Aromatic rings, polar side chains and exposed backbone lie side by side at this site, so a binder must cover nonpolar surface without stranding hydrogen-bonding groups or charges. The target was a 2'-5' RNA ligase family protein from a Bacillota bacterium, and the binder a 65-residue minibinder. All structures and binding changes were computed by a predictive model, and none was measured.

Target sequence: MRGVESVPYAIELYLDAEASAKIEKIHSTLRNNGIHIDEGTSPHVSLCIYQDLPLDEFEGALRRFAGELRPIDVTFPRVDAFRTAQPVIFLAPEAGTQLLDVHERFHNRFRTYRERVWQYYRPGVWIPHCTLCMDLSQEMFKKATELLKDLVLPIQARFESIGILEFHPTKQLSVFDLGEI

Starting binder: MTVDELQDEDYDKEMADLRRIFASLGKDLDEMGFKDGSELYDFLEAQPLSPEDRQTVRYQRINFR

Co-folded model of the target and the binder:
């Protein structure tokens, strides 16, 4: 029971600069057409969202975890959508088993925090995604879908860092480069 | 879980939760006329919600970021 003084945190994998620039141009197109995008963060795939965290302790462990990973090649071959109450449109990643393996390794390493994990980020449930736009009305969903029809796919990318994002207001916290062997 | 499995269950559940929360505020969601989800969630986060309902709104808003 920590909700009164706590805020949510996302643990996000960030992309190489070239792929990020391509996705940021897509974000700009959507924004310029009045479509709500995820402001305050770089293009990413979230491994986890936590209801709360003891941030100081968590940051040190995340730095070590990042050093144990390698950059991960990923392709975004298509656009897909979560058609929930407020739809989300996203780039669907393909990386063989590497991304699912990293997600599993992450949750095993941080299993002491498992009760704080938002339900859709838990092992076995997680659908990896790179959000393009969110909080859409049905009208805006149709508009965004039409704008994205001509998107040049696939986008080749590489996850090169992992970081912590705090919500409301959105604040970029620590970012750690993934390690090399 | 697949995207299709998520959509079939979560839309109905999320809408039911939203309707219940608006009803607890004495309001009908369908009459509010929000432009988009951002406006809807900004409104709800400003309301005196129960701890459980505040958590529900936060879940819906930040999922899939």
């Amino acid at each position: 029971m920590r909700g009164v003084e706590s805020v949510p945190y996302a643990i996000e994998l960030y992309l190489d600069a070239e792929a990020s620039a391509k996705i940021e141009k897509i974000h700009s197109t959507l924004r310029n057409n009045g479509i709500h995008i995820d402001e305050g963060t770089s293009p990413h795939v979230s491994l986890c969202i936590y209801q709360d965290l003891p941030l100081d302790e968590f940051e040190g462990a995340l730095r070590r975890f990042a050093g144990e990973l390698r950059p991960i090649d990923v392709t975004f071959p298509r656009v897909d959508a979560f058609r929930t109450a407020q739809p989300v449109i996203f780039l669907a990643p393909e990386a063989g088993t590497q991304l699912l393996d990293v997600h599993e390794r992450f949750h095993n390493r941080f299993r002491t925090y498992r009760e704080r994990v938002w339900q859709y980020y838990r092992p076995g449930v997680w659908i990896p995604h790179c959000t393009l736009c969110m909080d859409l009305s049905q009208e805006m969903f149709k508009k965004a879908t039409e704008l994205l029809k001509d998107l040049v796919l696939p986008i080749q990318a590489r996850f090169e860092s992992i970081g912590i994002l705090e919500f409301h207001p959105t604040k970029q916290l620590s970012v750690f480069d993934l390690g090399e062997i | 879980m697949t995207v299709d499995e998520l959509q079939d269950e979560d839309y109905d559940k999320e809408m039911a939760d939203l309707r219940r929360i608006f009803a607890s505020l004495g309001k009908d969601l369908d009459e509010m006329g929000f432009k988009d989800g951002s406006e809807l969630y900004d409104f709800l986060e400003a309301q005196p919600l129960s701890p459980e309902d505040r958590q529900t709104v936060r879940y819906q808003r930040i999922n899939f970021r």

Initially, the binder's first helix lay along target residues 81–85 and Y120, its second approached target H36 and Q86, and its third helix and tail met target W118, H129 and F167. Each variant was compared with the baseline, the best design up to that point.

K13E reversed the charge of a first-helix lysine that had no steady target contact. Predicted affinity fell. The model could not place the variant reliably, and the contacts offered no explanation.

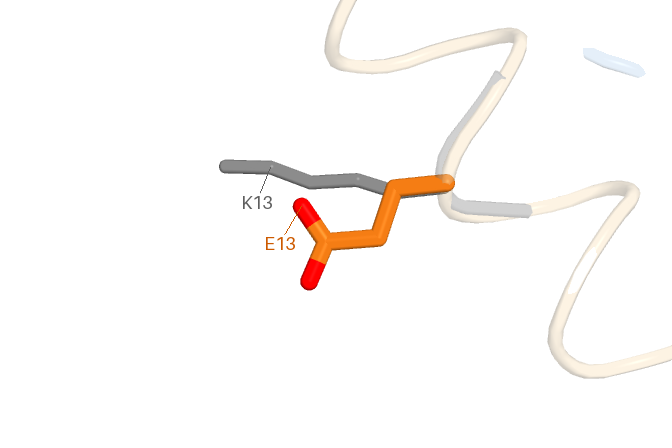
K13E laid onto the earlier design's pose, with no target residue near enough to draw; close-ups show old side chains in gray, new ones in orange and target residues in blue. Here and below, any dashes link polar atoms that lie close in one sampled model; the text counts only contacts that most of the models share.

Y59F removed the hydroxyl from a third-helix tyrosine resting against target Q51 and W118. Binding was expected to be about the same. The ring kept target W118 and exchanged Q51 for Q119 and Y120, suggesting that the hydroxyl was dispensable.

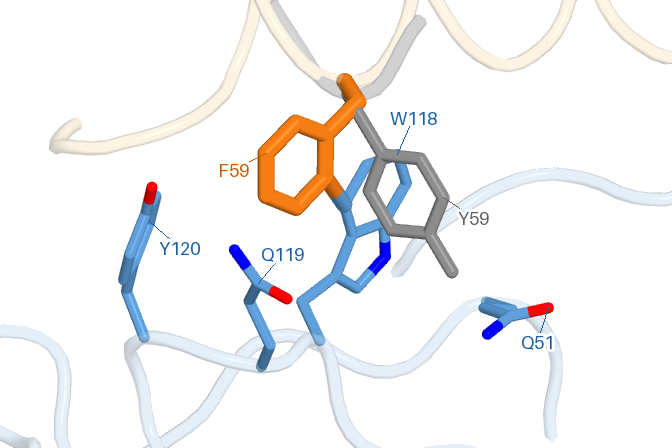
Y59F with target Q51, W118, Q119 and Y120.

S38N enlarged a second-helix serine that sat against target H36. The variant was predicted to be a looser binder. Its placement was uncertain, though the bulkier amide may have crowded this close approach.

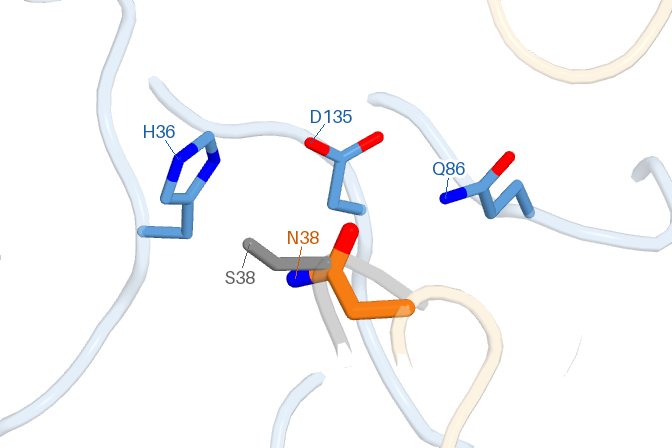
S38N with target H36, Q86 and D135.

V3I+L6V altered two first-helix residues: V3 touched target F82 and I127, and L6 touched target F82 and Y120. Computed affinity held roughly steady, and the baseline stayed. The binder's N-terminus shifted, taking I3 toward target V79, I89 and F141, while V6 met target F82 and F90. One hydrophobic arrangement had apparently replaced another of similar worth.

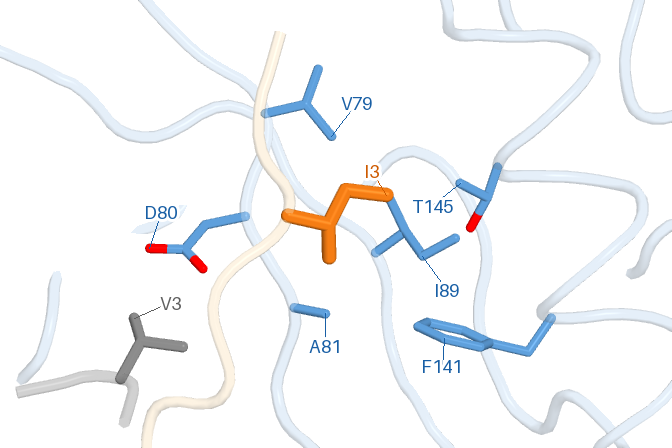
V3I, with the old binder laid onto the new pose, beside target V79, D80, A81, I89, F141 and T145.

K35Q neutralized a loop lysine that only grazed target S137. The model predicted little difference in binding, although it gave no dependable pose, leaving this result doubtful.

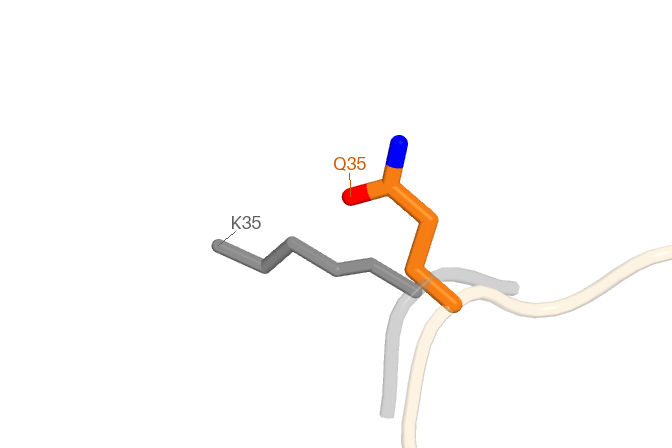
K35Q, with no target residue near enough to draw.

Y11K+F64L replaced two aromatics. First-helix Y11 lay against target T84 and A85, while F64 in the tail touched target F82, V88 and Y120, its backbone hydrogen-bonded to target Y121, H129 and T131. The pair was predicted to bind far more tightly and became the baseline. K11 kept only target T84, and L64 gave up target V88 but retained the other contacts. Smaller or more flexible side chains may have seated better, but this variant could not apportion the credit.

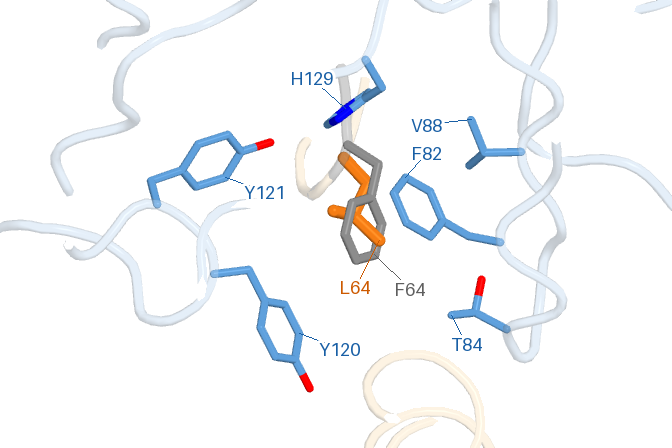
F64L with target F82, T84, V88, Y120, Y121 and H129.

D36E+R65Y changed a loop aspartate at the fringe of target D135 and S137, together with the terminal arginine, which formed a salt bridge with target D38 and touched target M134 and F167. Predicted affinity dropped sharply, and no trustworthy pose emerged. Loss of the salt bridge was a plausible cause, but the changes were not separated.

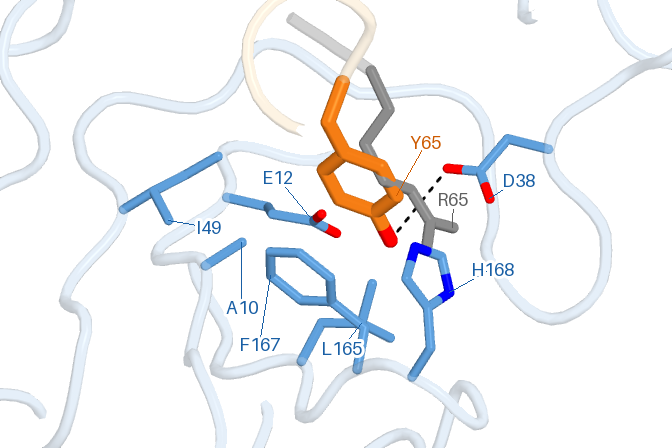
R65Y with target A10, E12, D38, I49, L165, F167 and H168.

L64F restored phenylalanine where leucine touched target F82 and Y120, leaving binder K11 in place. Binding was expected to weaken. The ring additionally reached target V88 and H129, so broader contact did not mean a better fit. Leucine itself probably contributed to the earlier gain.

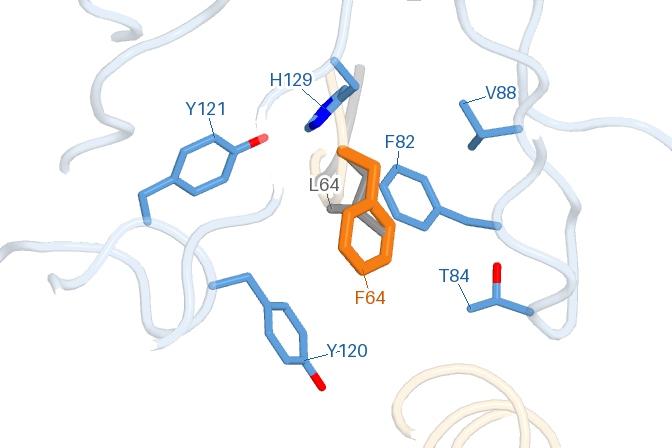
L64F with target F82, T84, V88, Y120, Y121 and H129.

K11P put proline in place of the lysine resting on target T84. The modelled result was a much looser binder, without a settled pose. Proline lacks a backbone amide hydrogen and probably distorted the first helix.

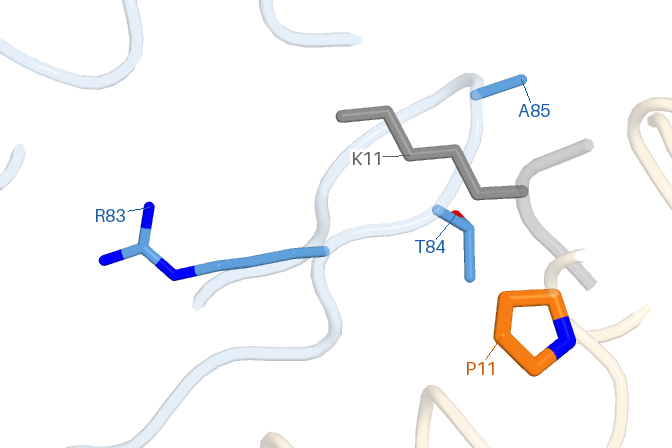
K11P with target R83, T84 and A85.

D36Y replaced the loop aspartate that brushed target D135 and S137. Computed affinity fell steeply, and the binder could not be positioned with confidence. Since both variants lacking this aspartate fared badly, its short side chain may have shaped the loop or capped the second helix.

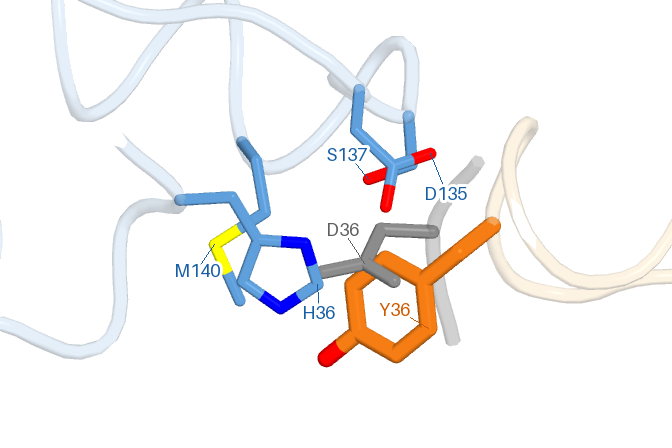
D36Y with target H36, D135, S137 and M140.

D10E lengthened a first-helix aspartate that lay against target Y120 and hydrogen-bonded to it. Binding was predicted to tighten, and the change joined the baseline. Glutamate preserved both interactions and also reached target T84. Its extra methylene probably helped span the two residues, and glutamate generally suits helices better.

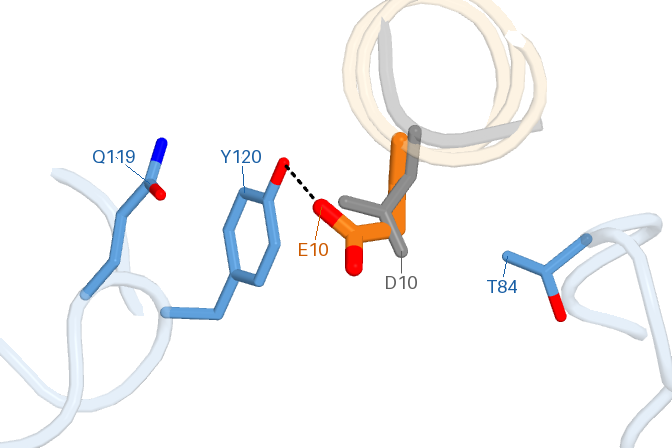
D10E with target T84, Q119 and Y120.

L64F was next made alongside binder E10, with the leucine still touching target F82 and Y120. This variant was expected to bind far more loosely. Phenylalanine had the same partners, so its contacts did not explain the loss, although the hydrogen bond from binder Q7 to the target R83 backbone disappeared in both reversions. The rigid ring may have shifted the neighboring first helix.

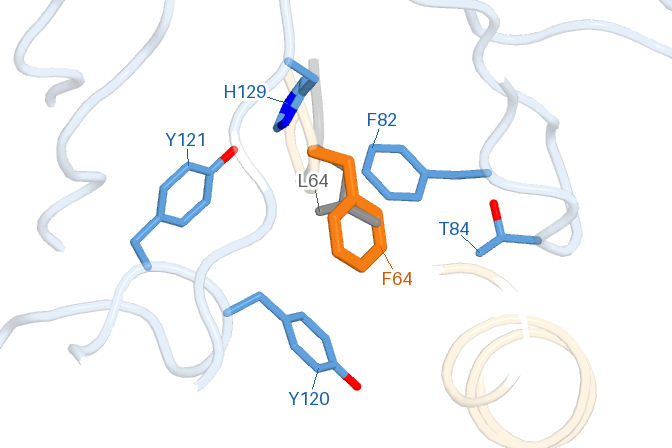
L64F with target F82, T84, Y120, Y121 and H129.

R65M removed the charge from the terminal arginine, which in this baseline touched target M134 and formed a salt bridge with target D135. Predicted affinity declined greatly. Methionine lay against target D38, M134 and F167 but could form no ion pair. Like tyrosine earlier, it probably failed to complement this acidic region.

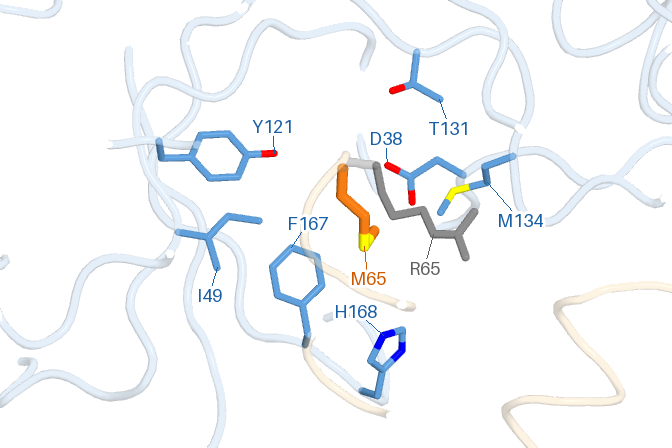
R65M with target D38, I49, Y121, T131, M134, F167 and H168.

V3K introduced a charge where valine nestled against target F82 and I127. Binding was expected to be much weaker, and the pose was unresolved. Isoleucine had been tolerated here alongside L6V, suggesting that the patch required a nonpolar partner.

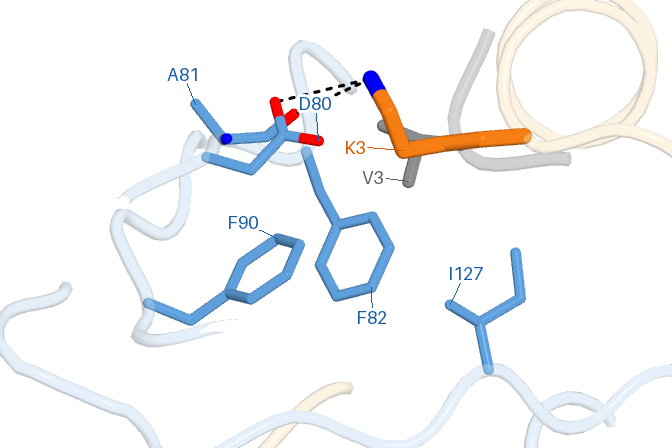
V3K with target D80, A81, F82, F90 and I127.

L40K+E45Y changed two second-helix residues with only marginal contacts, L40 to target Q86 and E45 to target H168. The pair was modelled as a far looser binder, with no reliable placement. Lysine may have disturbed the binder's core, or tyrosine may have crowded the interface, but neither was tested alone.

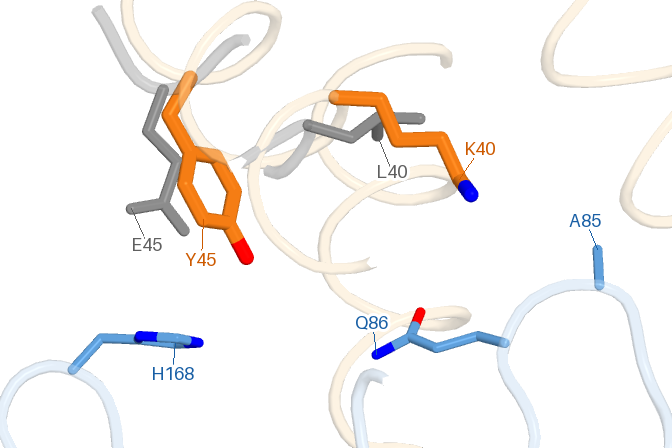
L40K+E45Y with target A85, Q86 and H168.

R61Y replaced a third-helix arginine that skimmed target H168. Computed affinity fell markedly, and the model found no convincing pose. So slight a contact did not explain this, though a positive charge near target D135 may have mattered.

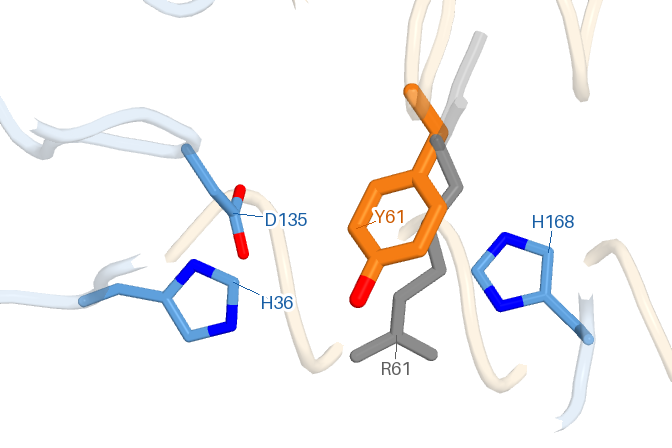
R61Y with target H36, D135 and H168.

I62F enlarged a third-helix isoleucine lying against target W118 and F167. Binding was predicted to strengthen, and the change was kept. Phenylalanine retained both partners and added target M134 and H168, probably filling this largely aromatic pocket more completely. Nearby, binder R61 came against target D135, while binder L64 lost its contacts with target Y120 and Y121.

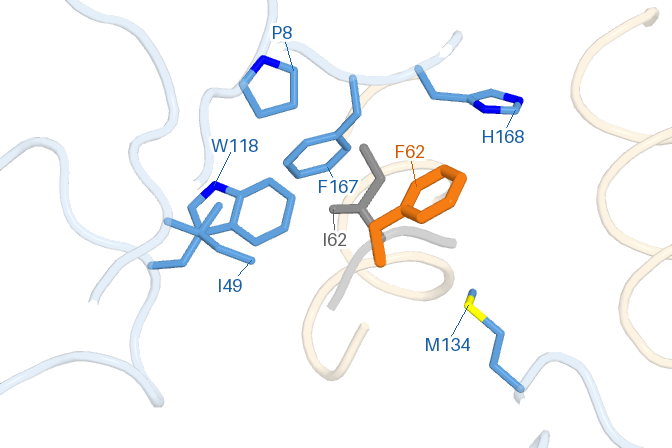
I62F with target P8, I49, W118, M134, F167 and H168.

The best design overall carried D10E+Y11K+I62F+F64L. It had a confidently modelled interface and was predicted to bind far more tightly than the starting binder.

Final binder: MTVDELQDEEKDKEMADLRRIFASLGKDLDEMGFKDGSELYDFLEAQPLSPEDRQTVRYQRFNLR

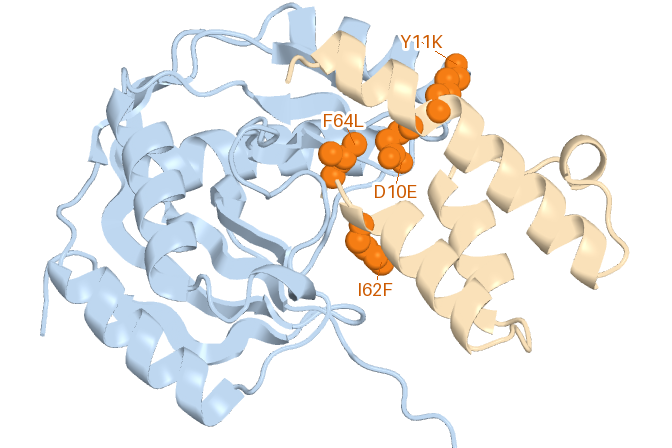
The final complex, with the target in pale blue, the binder in pale orange and side chains that differ from the start as orange spheres.

The predictions favored an interface carried by the binder's first helix and C-terminal end. On the first helix, they favored nonpolar side chains at positions 3 and 6 against target F82 and I127, and glutamate at 10 to hydrogen-bond with target Y120. Lysine at 11 was compatible, though its own benefit was not established. At the other end, they favored phenylalanine at binder position 62 among target W118, M134, F167 and H168, but leucine at 64 beside target F82. Arginine was preferred at binder positions 61 and 65, which in the final model formed salt bridges with target D135 and with target E12 and D38, respectively.

In the binder, the predictions disfavored lysine at 3, proline at 11, phenylalanine at 64 and neutral replacements for either arginine. They also favored keeping the small polar D36 and S38, and cautioned against assuming that residues with little target contact, such as binder K13, were free to change.